# An antibody Fv against an Imm33 domain protein

A tryptophan lies on a strand of this Imm33 domain-containing protein from Actinomycetes, in a site that mixes aromatic and aliphatic side chains with charged residues and exposed loop backbone. The designs below were variants of an antibody Fv modelled against that site. All structures and effects on binding came from computation, and none from experiment.

Target sequence: MSQYVEFIPKAGAAMTTHNVLNGAGRIKWMLRVPPKAPADNGWRIFSEIDTSEYLADTNNFEIVDYNELCGMEPALIGIWDLPIGSDLQMVIDEDGKHIFDTPTGRKIPLEEQYIPPQFRQ

Starting Fv: VH: QVQLVQSGAEVKKPGASVKVSCKASGYTFTNYYMNWVRQAPRQGLEWMGMIDPENGDTRYAQKFKDRVTMTRDTSTSTVYMELSSLRSEDTAVYYCARGPKGPSRGRLSYWGQGTLVTVSS VL: DIVMTQTPLSLSVTPGQPASISCRSSESLLGPFYTEKLYWYLHKPGQPPQLLIYLISTRASGVPDRFSGSGSGTDFTLKISRVEAEDVGVYYCMQSLEYPLTFGGGTKVEIK

Structure prediction before any mutation:
């Protein structure tokens, strides 16, 4: 049994693709939509290799605990409380992983990102 | 600072071809799709197709499939739309519009200024 | 192709009064990720189209809160709570569930 880490209290579940979960593709796009169920936090997490045809197939998606996704990709912690309608992409360079607002191309600075309660001052 | 600048207005005779350019700046050219949308006088908006500037892949609306060709030049960050066998009903304003790849592809936040193409005998 | 049908074709509205525009799709726009692929655009005279609402109900940056979108499945509505002179133009719904991307026929909004 893998150890569960709760980065975010009551974070609920997100939807993602098999390519993300099995590591076939790196997380690239993150979209927050209005929740459709009590446990749904609205986050939709996609890999860089997810094509339109792949995303149209219901066999290719999963509902996953958000903290579990954060354990796989810690950058997802920082986007947690961004509002519904957030449309983001992850860019990796020599300085690390960066979150950009897709419509504008603006980098989301660390000061605007969520900090888990256990790391707050 | 995202900017899409299109080539100037054109007057063509029936049976000719027109090639409209759309030069992009202020973002990474290959990271977004470029769509083409037109509006004929007293008509609605009509999607013609799109190109992925990274690899040159295209998708065309069936109505235009046999007459439209979209290309790009990554060295100049420019997309081209060529429409052949022009008819009077092709008189329209032609727009390029940047859309994201992946799940939010319908989010056309940046548009060129439009190019009027007039087809008359 | 998915057909998008808008009603009414035109509205003439007294300034400060509400306006409501309907959009109906020929197929459900509900995708497997609950990312319903419905957008609203405004085309003002002499300008390129501008995005107002994406994903049914989310306002684009800089769009005033008097604009709101709602709906699900095949039925969608754009509301303007108090029409202002700057709101004049033609409003289009659009779907991105599948290619080709398709627009509604448009609703012209004018000030009376």

Numbering runs sequentially along each chain, with no antibody scheme applied. In the starting model, VH P103 of CDR-H3 rested on the tryptophan, target W29, and on target F46. CDR-L1 covered the adjoining strands, while CDR-H1 and the base of CDR-H3 met the target loop at T102 and P103. Each design was built on and compared with the best one so far, called the working design.

## CDR-H3 and its VL partners

The first design combined VH P100->L with VL T35->I, and predicted recognition of the target was greatly improved over the start. The CDR-H3 proline had rested on target T102, whereas leucine lay against target P103. In CDR-L1, isoleucine kept the threonine's contacts with target L31, V33 and R44 and also reached F46.

Replacing a hydroxyl with hydrocarbon probably suited this largely nonpolar patch, and removing the proline may have freed the CDR-H3 backbone. Neither mutation was tested alone, so the credit could not be divided. Both entered the working design.

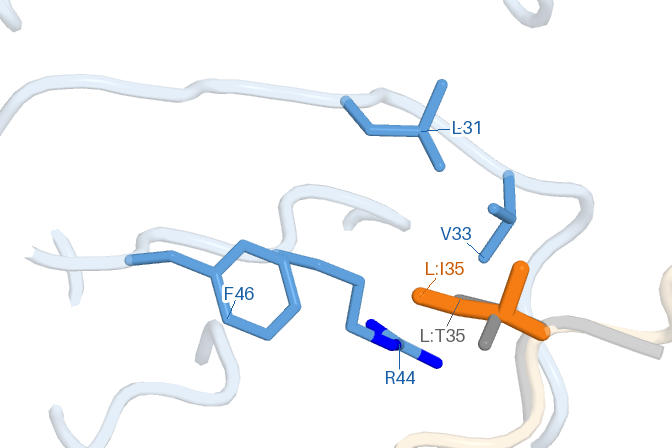
VL T35->I beside target L31, V33, R44 and F46, with the old side chain gray, the new one orange and target residues blue. In every panel, a dashed line is a polar contact in that particular model; the text goes by what most predictions agree on, which may be fewer bonds.

When VH R98->K was applied, binding was predicted to strengthen. At the base of CDR-H3, both arginine and lysine donated a hydrogen bond to the backbone of target P103. A cationic donor suits a backbone carbonyl, but the unchanged contact did not explain why lysine did better. The mutation was carried forward.

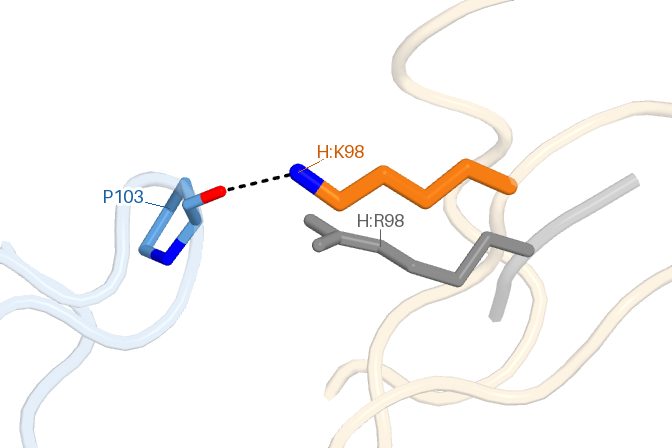
VH R98->K beside target P103.

VH R105->N and VL I35->L were evaluated together, and the computed call was strongly unfavorable. The CDR-H3 arginine had hydrogen-bonded to S52 on a target helix, which the shorter asparagine only grazed. Leucine kept target L31, V33 and F46 but lost R44, and several contacts shifted elsewhere. Either lost reach or altered branching could have been responsible, and neither mutation was kept.

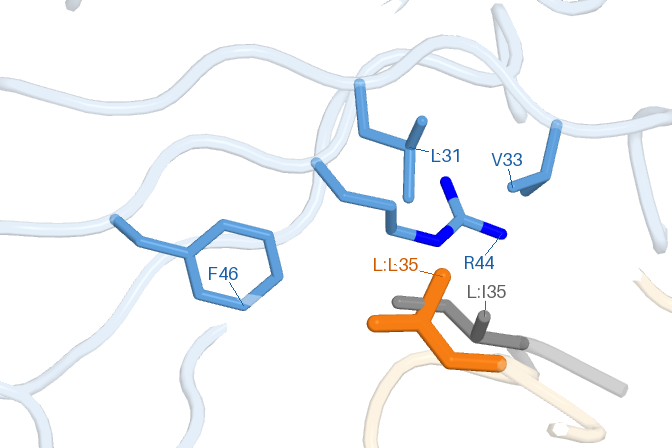
VL I35->L among target L31, V33, R44 and F46.

Against the working design, VH G102->M with VL Y54->I came out much weaker in predicted binding. The CDR-H3 glycine had skimmed target W29, and the framework tyrosine had lain against target G85 and hydrogen-bonded to its backbone. The variant could not be placed reliably on the target, so its contacts were unknown. An isoleucine side chain cannot make that hydrogen bond, and methionine may have disturbed the loop, but both explanations remained inferences.

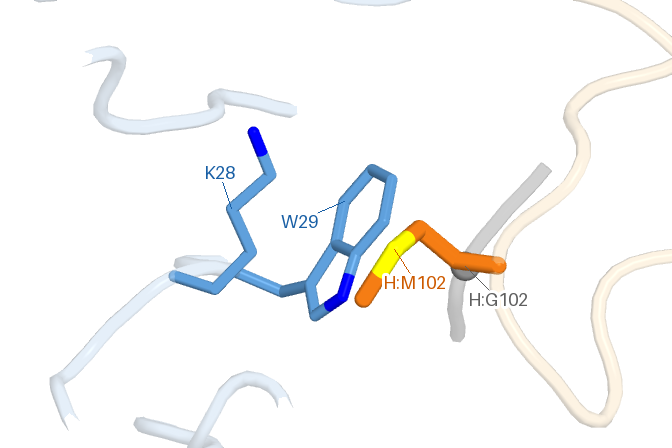
VH G102->M near target K28 and W29, with the variant laid onto the earlier design's pose.

## The aromatic face of the target strands

Within CDR-L1, VL F33->Q with VL Y34->F strongly disfavored predicted binding. VL F33 had nestled among target M15, T17, R44, F46, L55 and F61. Glutamine preserved the main-chain hydrogen bond to target R44 and added a bond to the backbone of target L55, but its packing shrank to F46 and F61. At VL position 34, phenylalanine met target M15 and K36 just as tyrosine had. The ring lost at 33 was therefore the likelier cause, although the pair did not isolate it.

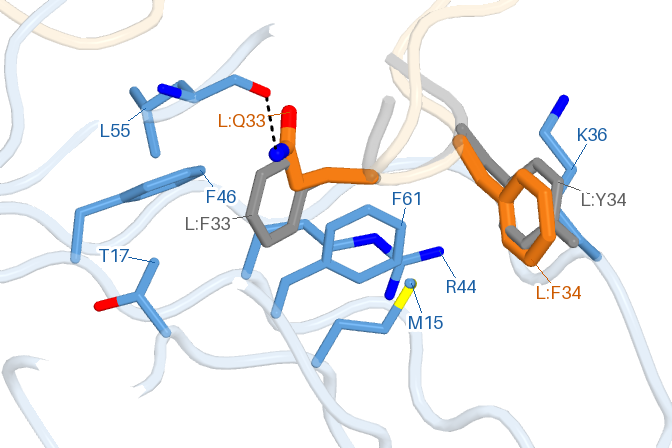
VL F33->Q and VL Y34->F with target M15, T17, K36, R44, F46, L55 and F61.

Under VH L100->W plus VH P103->W, interaction with the target was expected to be heavily disfavored. The leucine had covered target P103, and the proline had fitted against target W29, L31 and F46. No dependable binding arrangement emerged for the variant. The indoles may have been too large, or CDR-H3 may have needed the proline's rigidity.

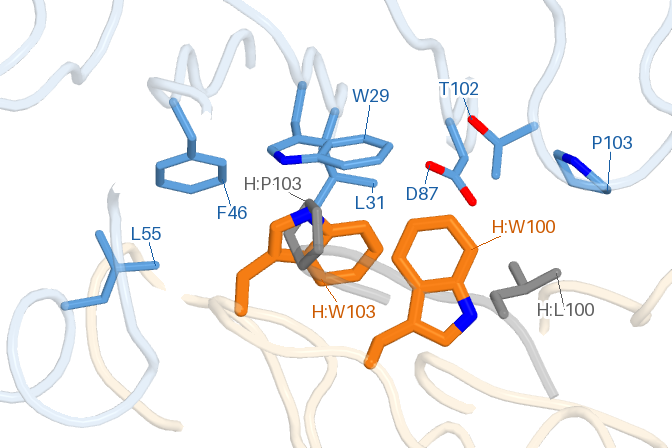
VH P103->W and VH L100->W with target W29, L31, F46, L55, D87, T102 and P103.

In the VL F33->V design, modelled recognition was far poorer than in the working design. Valine retained the main-chain hydrogen bond and still touched target M15, R44, F46 and F61, but no longer packed against target T17 or L55. Hydrophobicity alone was apparently insufficient without the reach and flat face of a ring.

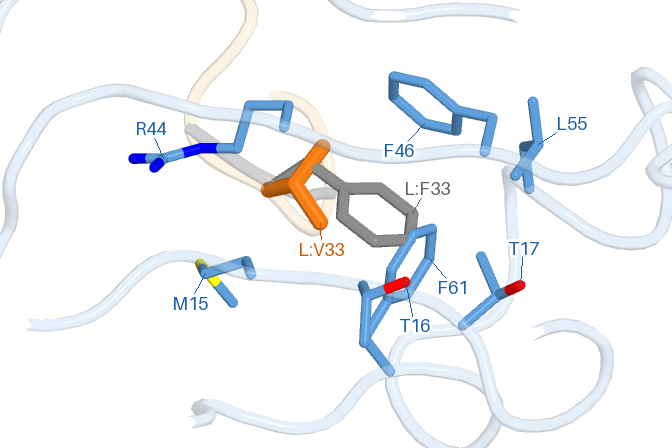
VL F33->V among target M15, T16, T17, R44, F46, L55 and F61.

With VL F33->Y applied, binding was predicted to weaken sharply. Tyrosine held the main-chain bond and the contacts with target T17, F46, L55 and F61, but gave up packing against M15 and R44. The added hydroxyl probably shifted the ring in a space better matched to phenylalanine, which stayed in the working design.

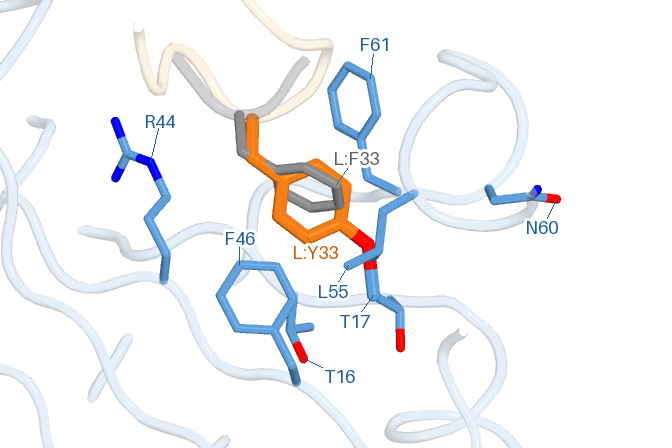
VL F33->Y among target T16, T17, R44, F46, L55, N60 and F61.

## CDR-L2, the VH loops and the surrounding surface

VL S57->R, in CDR-L2, was assessed for its effect on binding, and the prediction was unfavorable. Serine had only brushed target P34, whereas arginine lay against it. That added contact did not account for the decline, though confining a long, charged side chain beside a proline may cost more than it returns. Serine was retained.

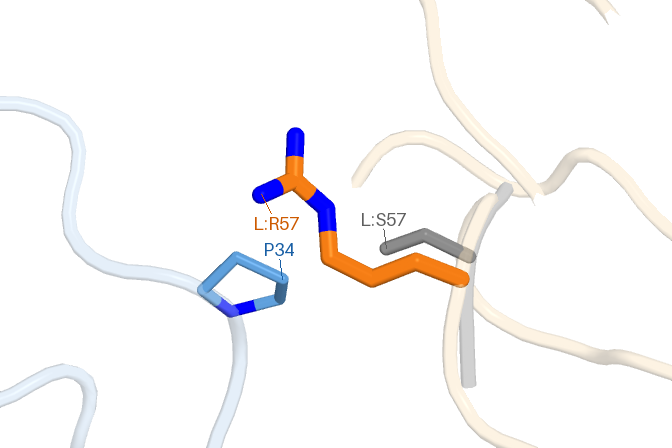
VL S57->R beside target P34.

Compared with the working design, VH Y32->W gave much weaker computed binding. This CDR-H1 tyrosine had hydrogen-bonded to the backbone of target T102, P103 and G105 while resting on P103. With tryptophan, the position of the Fv became uncertain. The larger indole lacks the phenolic hydroxyl and presumably could not reproduce that fit to the loop.

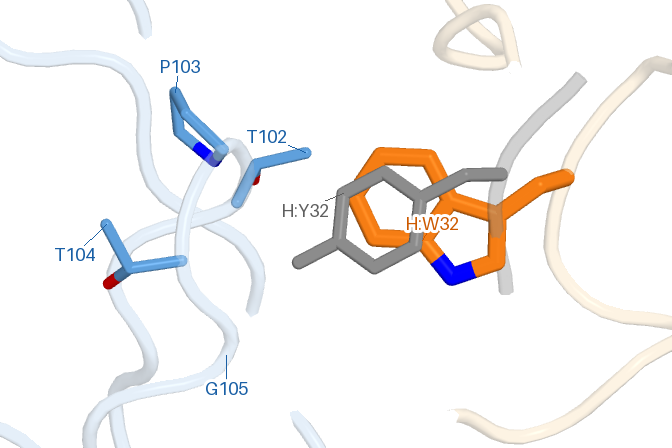
VH Y32->W beside target T102, P103, T104 and G105.

VH G102->Y within CDR-H3 strongly disfavored binding in the model. Glycine had made only glancing contact with target W29, and the tyrosine variant yielded no trustworthy complex. Since this mutation stood alone, it suggested that the glycine mattered for its small size or its backbone freedom.

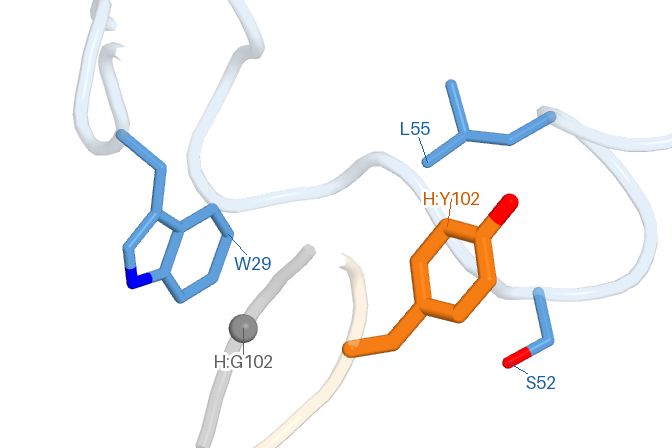
VH G102->Y near target W29, S52 and L55.

Under VL L55->K, the interaction was predicted to be greatly disfavored. The CDR-L2 leucine had leaned on target V33, while lysine left it and scarcely reached target G85. The hydrogen bonds from VH K98 and VL Y54 to the target backbone also disappeared, although VH R59 gained a salt bridge to target E53. A charge at this nonpolar contact seemed to unsettle the wider interface, and leucine stayed.

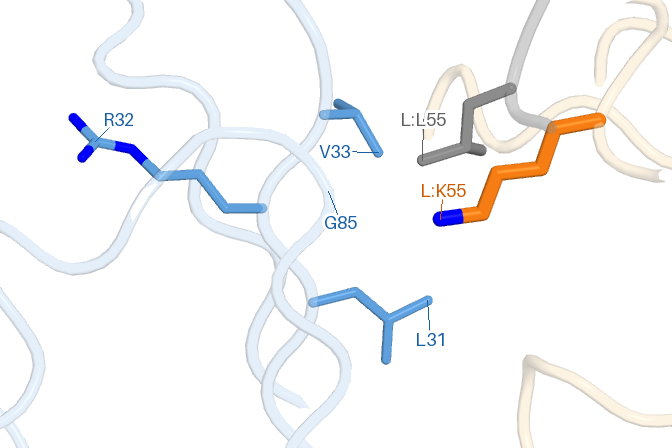
VL L55->K with target L31, R32, V33 and G85.

In the VL T58->V design, predicted recognition was improved over the working design. Threonine had sat loosely by target I84 and G85. Valine settled against G85, and nearby VL L55 picked up target P34. The two side chains have almost the same shape, so a methyl in place of the hydroxyl probably let CDR-L2 pack more closely. This mutation joined the working design.

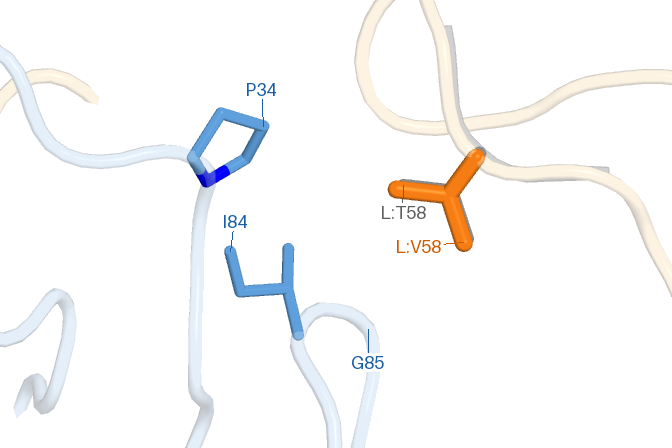
VL T58->V beside target P34, I84 and G85.

When VH K101->I was applied, binding was expected to weaken greatly. The CDR-H3 lysine had been in marginal contact with target W29 and T102, and isoleucine was similarly marginal against target Q89 and T102. These contacts did not explain so large a drop. Lysine was kept.

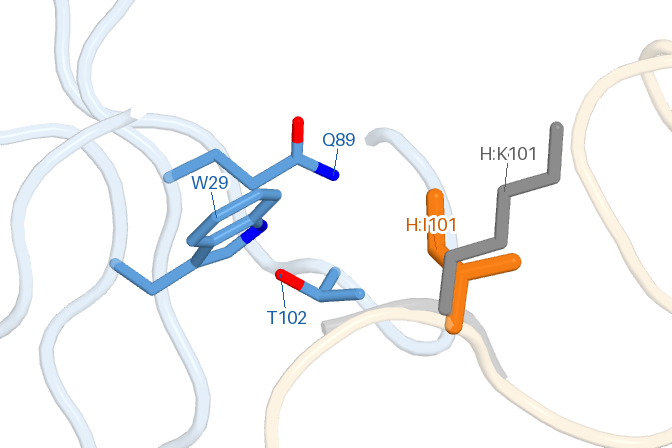
VH K101->I near target W29, Q89 and T102.

VH G102->L was evaluated, and the computed verdict was strongly unfavorable. Where glycine had grazed target W29, leucine packed against target T51, S52 and L55. However, VH Y32 lost its bond to the backbone of target G105, and VL I35 lost target F46. As with methionine and tyrosine, a bulky side chain here may have disturbed how the Fv sat, and the mutation was dropped.

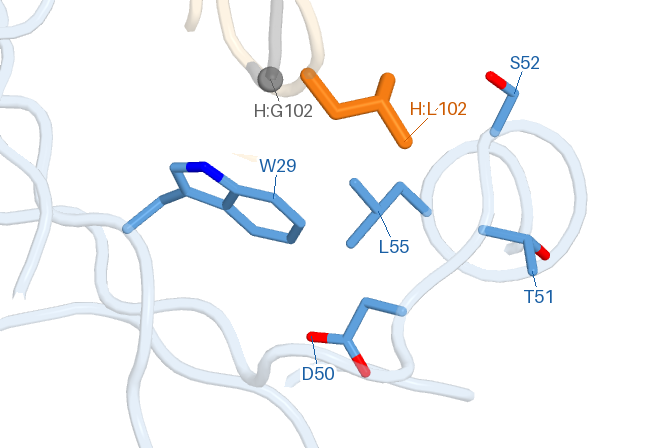
VH G102->L with target W29, D50, T51, S52 and L55.

## The whole interface

The best design of the series carried VH R98->K, VH P100->L, VL T35->I and VL T58->V, and ranked far above the start in predicted binding. Its interface was modelled with confidence.

Final Fv: VH: QVQLVQSGAEVKKPGASVKVSCKASGYTFTNYYMNWVRQAPRQGLEWMGMIDPENGDTRYAQKFKDRVTMTRDTSTSTVYMELSSLRSEDTAVYYCAKGLKGPSRGRLSYWGQGTLVTVSS VL: DIVMTQTPLSLSVTPGQPASISCRSSESLLGPFYIEKLYWYLHKPGQPPQLLIYLISVRASGVPDRFSGSGSGTDFTLKISRVEAEDVGVYYCMQSLEYPLTFGGGTKVEIK

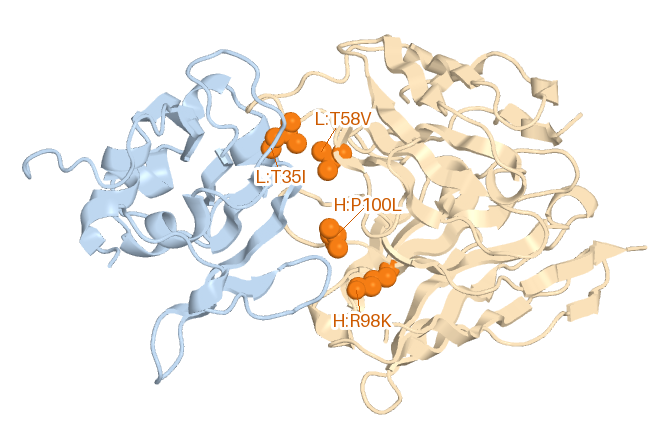
The final complex, with the target pale blue, the Fv pale orange and side chains that differ from the start as orange spheres.

On the target's strands, the predictions favored closely fitted nonpolar side chains. Phenylalanine at VL 33, against target M15, F46 and F61, did much better than valine or tyrosine. The best design also placed isoleucine at VL 35 and proline at VH 103 over target L31 and F46, though these positions were varied only in pairs. CDR-L2 did best with aliphatic residues: leucine at VL 55 against target V33 and P34, and valine at VL 58 against target G85.

Around that core, the favored design offered polar groups to the target backbone through tyrosine at VH 32, lysine at VH 98 and tyrosine at VL 54, with VH L100 covering target P103. It also kept the hydrogen bond from VH R105 to target S52. VH S104 and R107 engaged target D87, and VL E36 paired with target K36, but these went untested.

The predictions argued against bulk in place of VH G102, tryptophan at VH 32, isoleucine at VH 101, and positive charge at VL 55 or 57. They favored modest changes that refined an existing contact over large side chains that reached for new ones.